Editing a minibinder against UDP-N-acetylglucosamine 2-epimerase

The target is UDP-N-acetylglucosamine 2-epimerase (non-hydrolyzing) from Burkholderiales, possibly a single domain of it.

Target sequence: MTLMPVKILIVCGTTRPEIIKLAPVYHFLWTQTWCEVRWLHTGQHQEMVDQILSCFDIAPDIVLTRAGSSLSEFSIGCRQQLDVVMDQEKWGVVIAQGDTESTFLGGLSAFYQRIPIAYVEAG

Starting binder sequence: VRVEAEAFDADTGKSYTAVVESDDDSEETQYRLIAEALAKALRAAGYGARNLFIKITVRPSDQ

Modelled complex:
């Protein structure tokens, strides 16, 4: 038997709406045998985000380190770390939600790494 | 609730659509159907696809 579970990377930023919307998807995927899901937290404002993630019973699998204080510095540092994460394993799909910088950077990194990108949109 | 996953393979130009439905509009069911639709779309496109864009749309029963 050579079947391997699909590796799924959820890229989540620091905003409460992102976490609220992605947490149930993460927990459901965790119960599935066809995939292995990992939660990536982009690392901005870690102390407040850790409290929120704890409320949703999420211990992030991958936590990026903060880069600089400006949006530009954050964007560059976050993108570099995302590229490393996405290169370290064979990811089957990256899931993102919303219109945050983290969502954009996750999608951009996955696009250049040729990883499928799934965007969840409520109708 | 109806969940539709539309996958587009930019290398081949092919599209794949997976639809899953339930009479139940609960949030738990919506999230389960999102995961099911994603799984079906990935299987339909093939796990070797390298330029795949997937849009997942959730529509409650009263929309």
């Amino acid at each position: 038997m050579t079947l391997m579970p699909v590796k799924i990377l959820i890229v989540c930023g620091t905003t409460r709406p992102e976490i609220i919307k992605l947490a149930p998807v993460y927990h459901f995927l965790w119960t599935q045998t066809w995939c292995e899901v990992r939660w990536l937290h982009t690392g901005q404002h870690q102390e407040m985000v850790d409290q929120i993630l704890s409320c949703f019973d999420i211990a992030p699998d991958i936590v990026l380190t903060r880069a600089g204080s400006s949006l530009s510095e954050f964007s560059i540092g976050c993108r570099q770390q995302l590229d490393v994460v996405m290169d370290q394993e064979k990811w089957g799909v990256v899931i993102a939600q919303g219109d945050t910088e983290s969502t954009f950077l996750g999608g951009l990194s996955a696009f250049y790494q040729r990883i499928p990108i799934a965007y969840v949109e409520a109708g | 609730v109806r969940v539709e996953a539309e996958a587009f393979d930019a290398d081949t130009g092919k599209s794949y659509t997976a639809v899953v439905e339930s009479d139940d509009d609960s949030e738990e069911t919506q999230y389960r159907l999102i995961a099911e639709a994603l799984a079906k779309a990935l299987r339909a496109a093939g796990y070797g696809a390298r330029n795949l864009f997937i849009k997942i749309t959730v529509r409650p029963s009263d929309q």

All structures and binding effects here are computed predictions that only experiments could confirm.

Q: The starting design is the first parent, meaning the best design so far. Its loop residue R50 rests against target R114, while its strand residue L52 touches target P116 and shares a backbone hydrogen bond with target I117. Should the pair R50Q and L52M be avoided?

A: Not necessarily; it is predicted to be neutral, and the parent stays. Binder Q50 still touches target R114 and adds hydrogen bonds to it and to the backbone of target I115. M52 keeps leucine's contacts, and binder I34 gains target V25. Extra contacts need not mean better predicted binding.

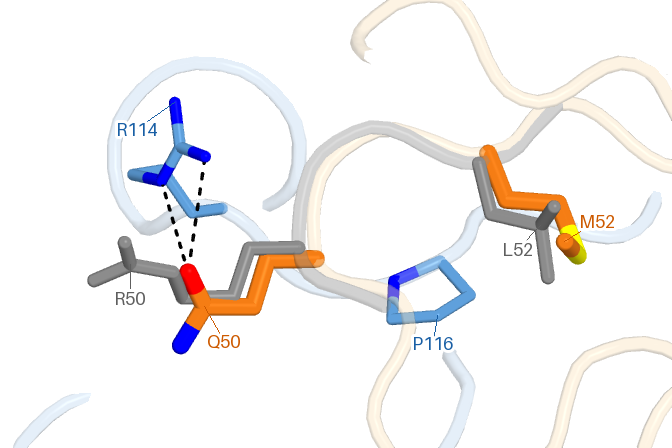
Binder edits R50Q and L52M beside target R114 and P116, with old side chains gray, new ones orange and target residues blue. These views use one predicted model apiece and draw its polar contacts as dashes; the text goes by what most predictions agree on, which may be fewer bonds.

Q: Binder R50 lies against target R114, and binder strand residue I54 touches target A118 while its backbone bonds to target I117 and Y119. I need a binder at least as good as the parent. Does the variant with R50A and I54L clear that bar?

A: No, its predicted binding falls short. Binder A50 still meets target R114, and L54 keeps isoleucine's contacts while also leaning on target I117. The contacts do not explain the loss, and either edit could be responsible.

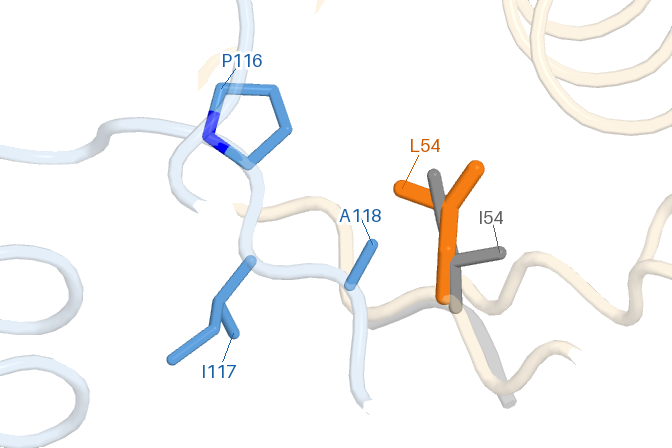
Binder edit I54L with target P116, I117 and A118.

Q: Binder helix residue L38 sits against target I95, and binder L52 meets target P116 and I117. True or false: compared with the parent, L38E with L52R changes binding very little.

A: False; predicted binding deteriorates sharply, and the variant cannot be placed reliably on the target. Both edits put charge where leucine meets a nonpolar surface, so the likely cost is stripping water from charged groups.

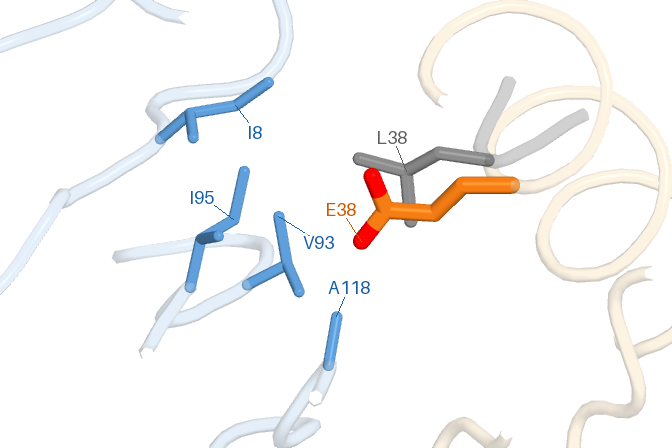
Binder edit L38E, laid onto the parent's pose, with target I8, V93, I95 and A118.

Q: Binder I54 touches target A118 and pairs its backbone with target I117 and Y119. Does I54P weaken binding?

A: Yes, predicted binding falls greatly, and no dependable bound structure emerges. Proline has no backbone NH to donate and fits poorly within a strand, so it probably disrupts the pairing between binder and target strands.

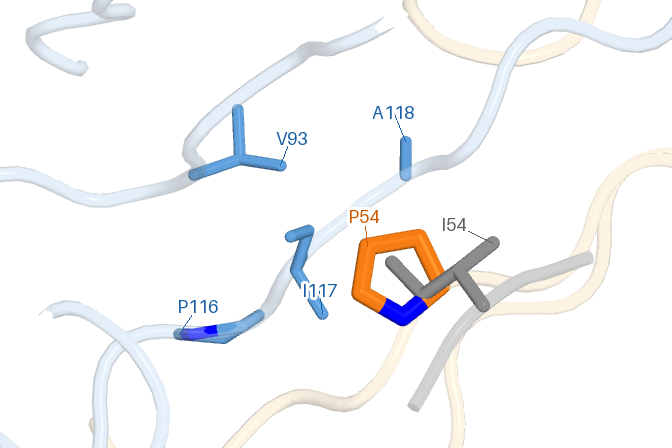
Binder edit I54P with target V93, P116, I117 and A118.

Q: In the binder's helix, E28 has no consistent target contact and I34 touches target V120. Should the pair E28P and I34V be avoided?

A: No, it boosts predicted binding, and this variant becomes the parent. Binder P28 grazes target P24, and V34 meets target V25 as well as V120. Binder Y31, E36 and L42 gain contacts with target V120, F28 and W34, respectively. The helix may settle more snugly on this nonpolar face, though neither edit can be credited alone.

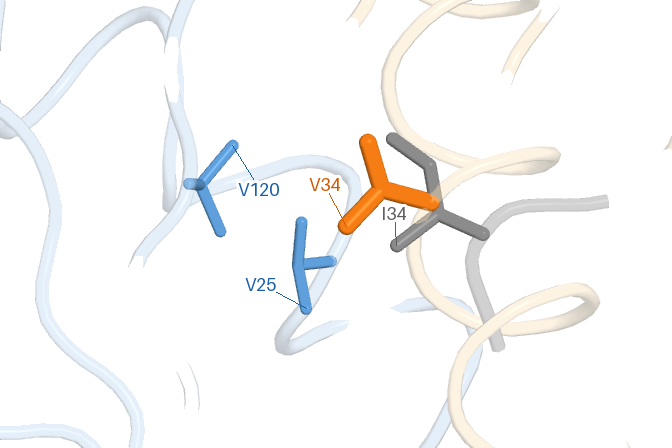
Binder edit I34V with target V25 and V120.

Q: Binder A18, in the second strand, makes no lasting target contact, while binder A39, in the helix, touches target W34. Is the variant with A18V and A39Q at least as good as the parent?

A: Yes, it is predicted to surpass it, and both edits are carried forward. Binder V18 stays off the interface, and Q39 lies against target W34. Binder L38 gains target W34 and binder R50 contacts target R114, while binder Y31 loses target K21, V25 and V120. Glutamine may cover more of the tryptophan ring, and valine may steady its own strand, but the two effects are not separated.

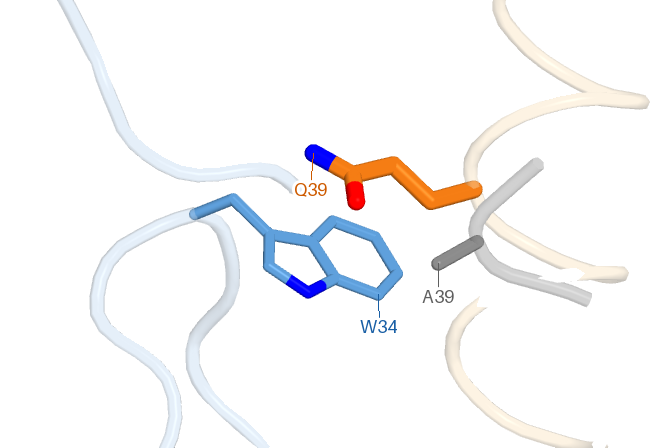
Binder edit A39Q with target W34.

Q: Binder strand residue I56 touches target V120 and forms backbone hydrogen bonds with target Y119 and E121. True or false: I56F changes binding very little.

A: False; modelled binding deteriorates, so the parent stays. Binder F56 keeps those contacts and also reaches target A118. No lost contact explains the result, but a bulky ring may fit here less comfortably than branched, strand-favoring isoleucine.

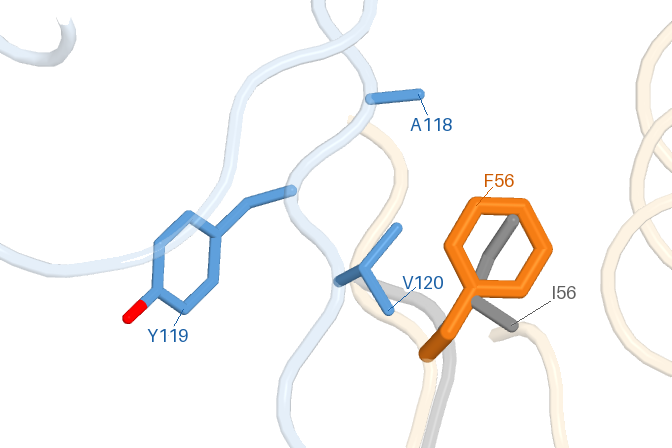
Binder edit I56F with target A118, Y119 and V120.

Q: Binder helix residue R32 leans on target F28. Does R32H weaken binding?

A: No, predicted binding looks unaffected, and the parent is kept. Binder H32 also rests on target F28, which suggests that this contact needs some surface against the ring more than it needs arginine's charge.

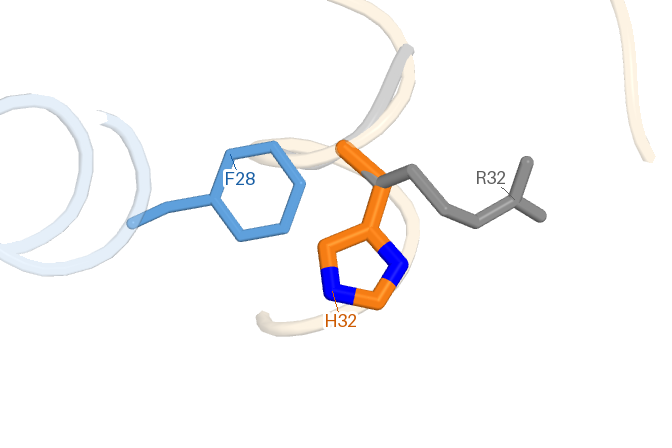
Binder edit R32H with target F28.

Q: Binder R32 touches target F28, and binder L52 touches target P116 and bonds to the backbone of target I117. Should the pair R32M and L52P be avoided?

A: Yes, predicted binding drops. Both new residues keep the old contacts, including the backbone bond, which proline can still accept through its carbonyl. Binder Y31 gains target V25 and binder N51 gains target R114, but binder F53 loses target F111. Proline may distort the start of the strand, although R32M could also contribute.

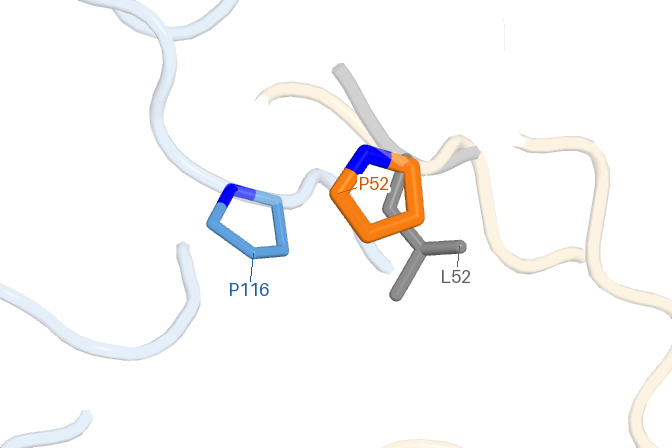
Binder edit L52P with target P116.

Q: Binder L38 now touches target W34, and binder R50 lies against target R114, bringing like charges close. I need to match the parent at least. Does the variant with L38Y and R50Q clear that bar?

A: No, it is predicted to fall far short, with no trustworthy bound arrangement. Since R50Q is part of an earlier neutral pair, suspicion falls on tyrosine, which may be too large and polar for leucine's place. That remains an inference.

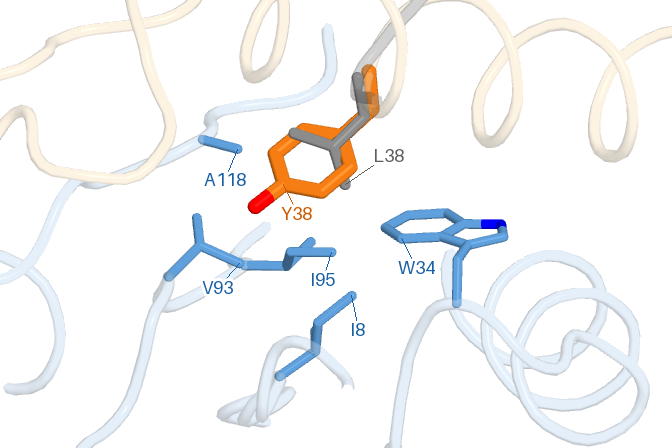
Binder edit L38Y with target I8, W34, V93, I95 and A118.

Q: Binder helix residue Y31 rests against target P24. True or false: compared with the parent, Y31G changes binding very little.

A: False; predicted binding improves greatly, and this variant becomes the parent. Binder G31 only brushes target P24, V25 and F28, and binder L38 loses target W34, so added contact does not explain the gain. Perhaps the tyrosine ring is an obstacle whose removal lets the helix seat better.

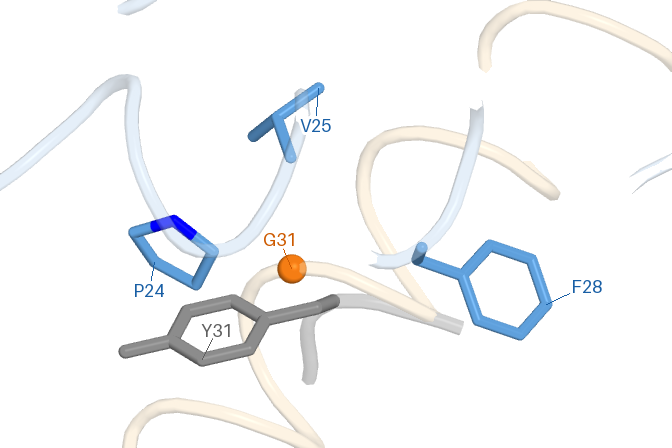
Binder edit Y31G with target P24, V25 and F28.

Q: Binder F8, in the first strand, has no regular target contact. Binder K55, in the pairing strand, touches target E121 and forms a salt bridge with it. Does F8Y with K55N weaken binding?

A: No, computed binding looks unchanged, and the parent stays. Binder Y8 remains off the interface, and N55 merely skims target Y119. The salt bridge is gone, but it may be worth little if water competes for both charges.

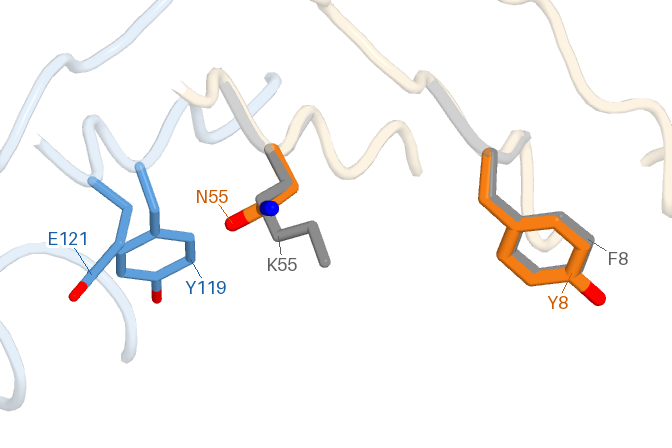
Binder edits K55N and F8Y with target Y119 and E121.

Q: Binder R32 meets target F28, and binder L52 meets target P116 and the backbone of target I117. Should the pair R32Y and L52K be avoided?

A: Yes, predicted binding drops steeply. Binder Y32 and K52 keep the same partners, and binder D11 even gains a salt bridge with target R114, so the contacts leave the drop unexplained. Lysine may be unwelcome beside nonpolar target P116, but tyrosine's share is unknown.

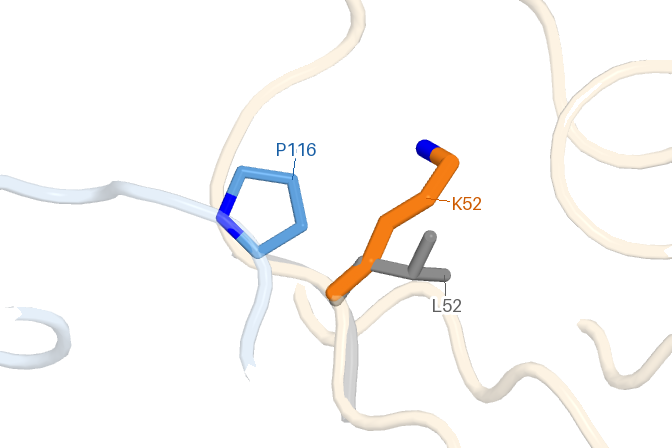
Binder edit L52K with target P116.

Q: Binder helix residue E27 lightly brushes target I20 and P24. Binder I54 touches target A118 and pairs with target I117 and Y119. Is the variant with E27V and I54R at least as good as the parent?

A: No, its predicted binding falls far short. Binder V27 settles on target P24, but R54 trades target A118 for P116 and loses the backbone bond to target Y119. Binder L52 also loses its bond to target I117, and binder K55 no longer rests on target E121. The pattern suggests that a long, charged side chain at 54 pries the strands apart, though the edit is not tested alone.

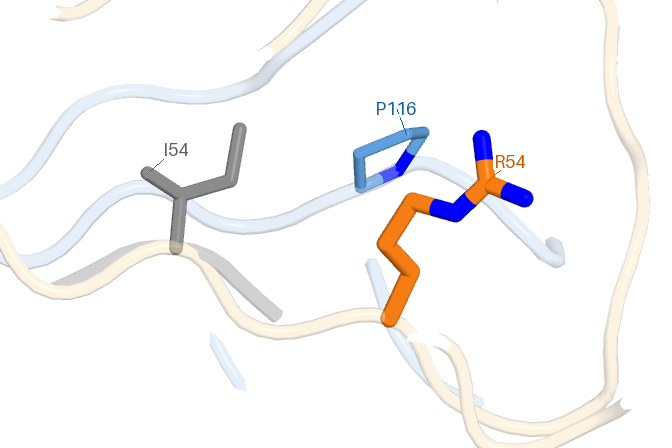
Binder edit I54R with target P116, the parent laid onto the variant's pose.

Q: Binder helix residue A35 nestles against target F28 and L29. True or false: A35G changes binding very little.

A: True, according to the prediction, and the parent is kept. Binder G35 makes only glancing contact with target F28, L29 and W34, while binder E36 gains target F28. That neighbor may make up for the missing methyl group.

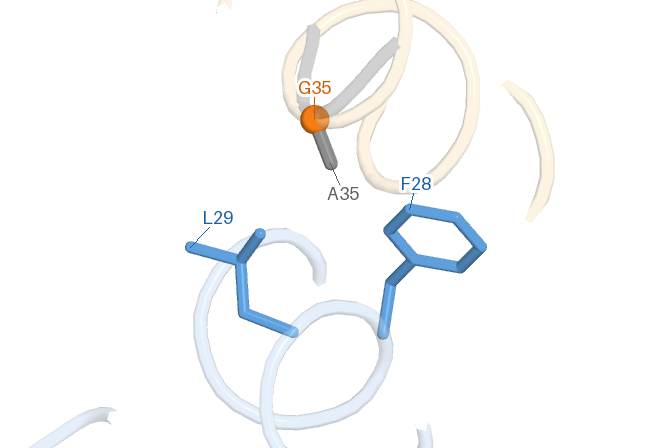
Binder edit A35G with target F28 and L29.

Q: Binder loop residue D23 has no persistent target contact, and binder K55 forms its salt bridge with target E121. Does D23E with K55N weaken binding?

A: No, predicted binding looks unaffected, and neither edit is kept. Binder E23 stays clear of the interface, and N55 again just grazes target Y119, consistent with a dispensable salt bridge.

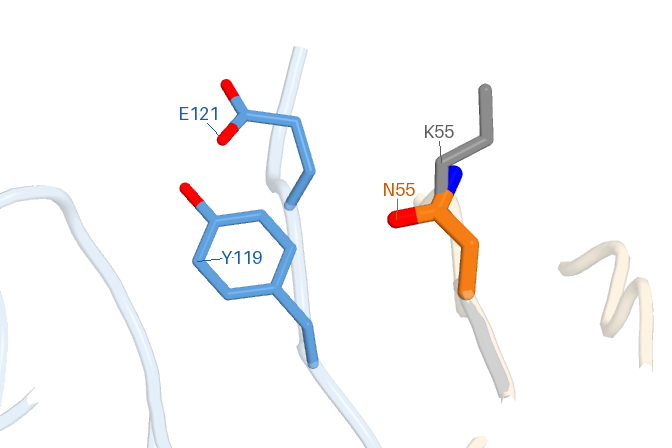
Binder edit K55N with target Y119 and E121.

Q: Binder K55 lies along target E121 and pairs with its charge. Should K55Q be avoided?

A: Not necessarily; it is predicted to be neutral, and the parent stays. Binder Q55 makes faint contact with target Y119 and E121. With no second edit involved, this is the clearest sign that lysine's charge adds little here.

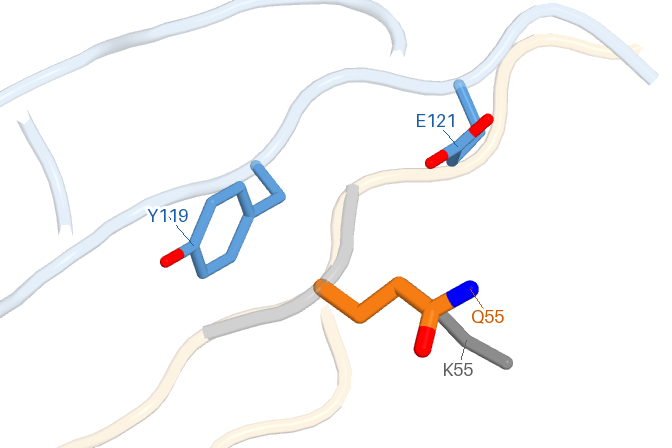
Binder edit K55Q with target Y119 and E121.

The best design overall carries A18V, E28P, Y31G, I34V and A39Q. It is predicted to bind far better than the start, and its interface is modelled with confidence.

Final binder sequence: VRVEAEAFDADTGKSYTVVVESDDDSEPTQGRLVAEALQKALRAAGYGARNLFIKITVRPSDQ

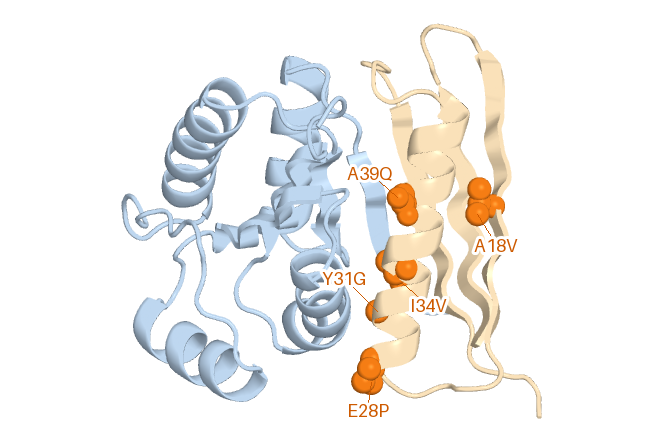
The whole final complex, with the target pale blue, the binder pale orange and side chains that differ from the start as orange spheres.

The predictions favor a binder that pairs a strand with the target's, using the backbone of binder L52, I54, I56 and V58 along target I117 to G123. Isoleucine is the best residue tried at binder 54 and 56, facing target A118 and V120. Leucine or methionine appears to suit binder 52, beside target P116, while binder F53 covers target F111 and I117. Binder 55 can give up its charge for a neutral polar side chain.

They also favor a helix that lies close against the target's nonpolar face. On the binder, that means glycine in place of tyrosine at 31, alanine or glycine at 35, and leucine at 38 against target V93 and I95. Binder P28 with V34, and V18 with Q39, help as pairs, and either arginine or histidine serves at 32. Binder L42 and Y47 touch target V93 and V6, but no alternatives are tested.

The predictions argue against proline at binder 54 and phenylalanine at 56. Less certainly, because the edits come in pairs, they also disfavor charge at binder 38, 52 or 54, tyrosine at 38 and proline at 52.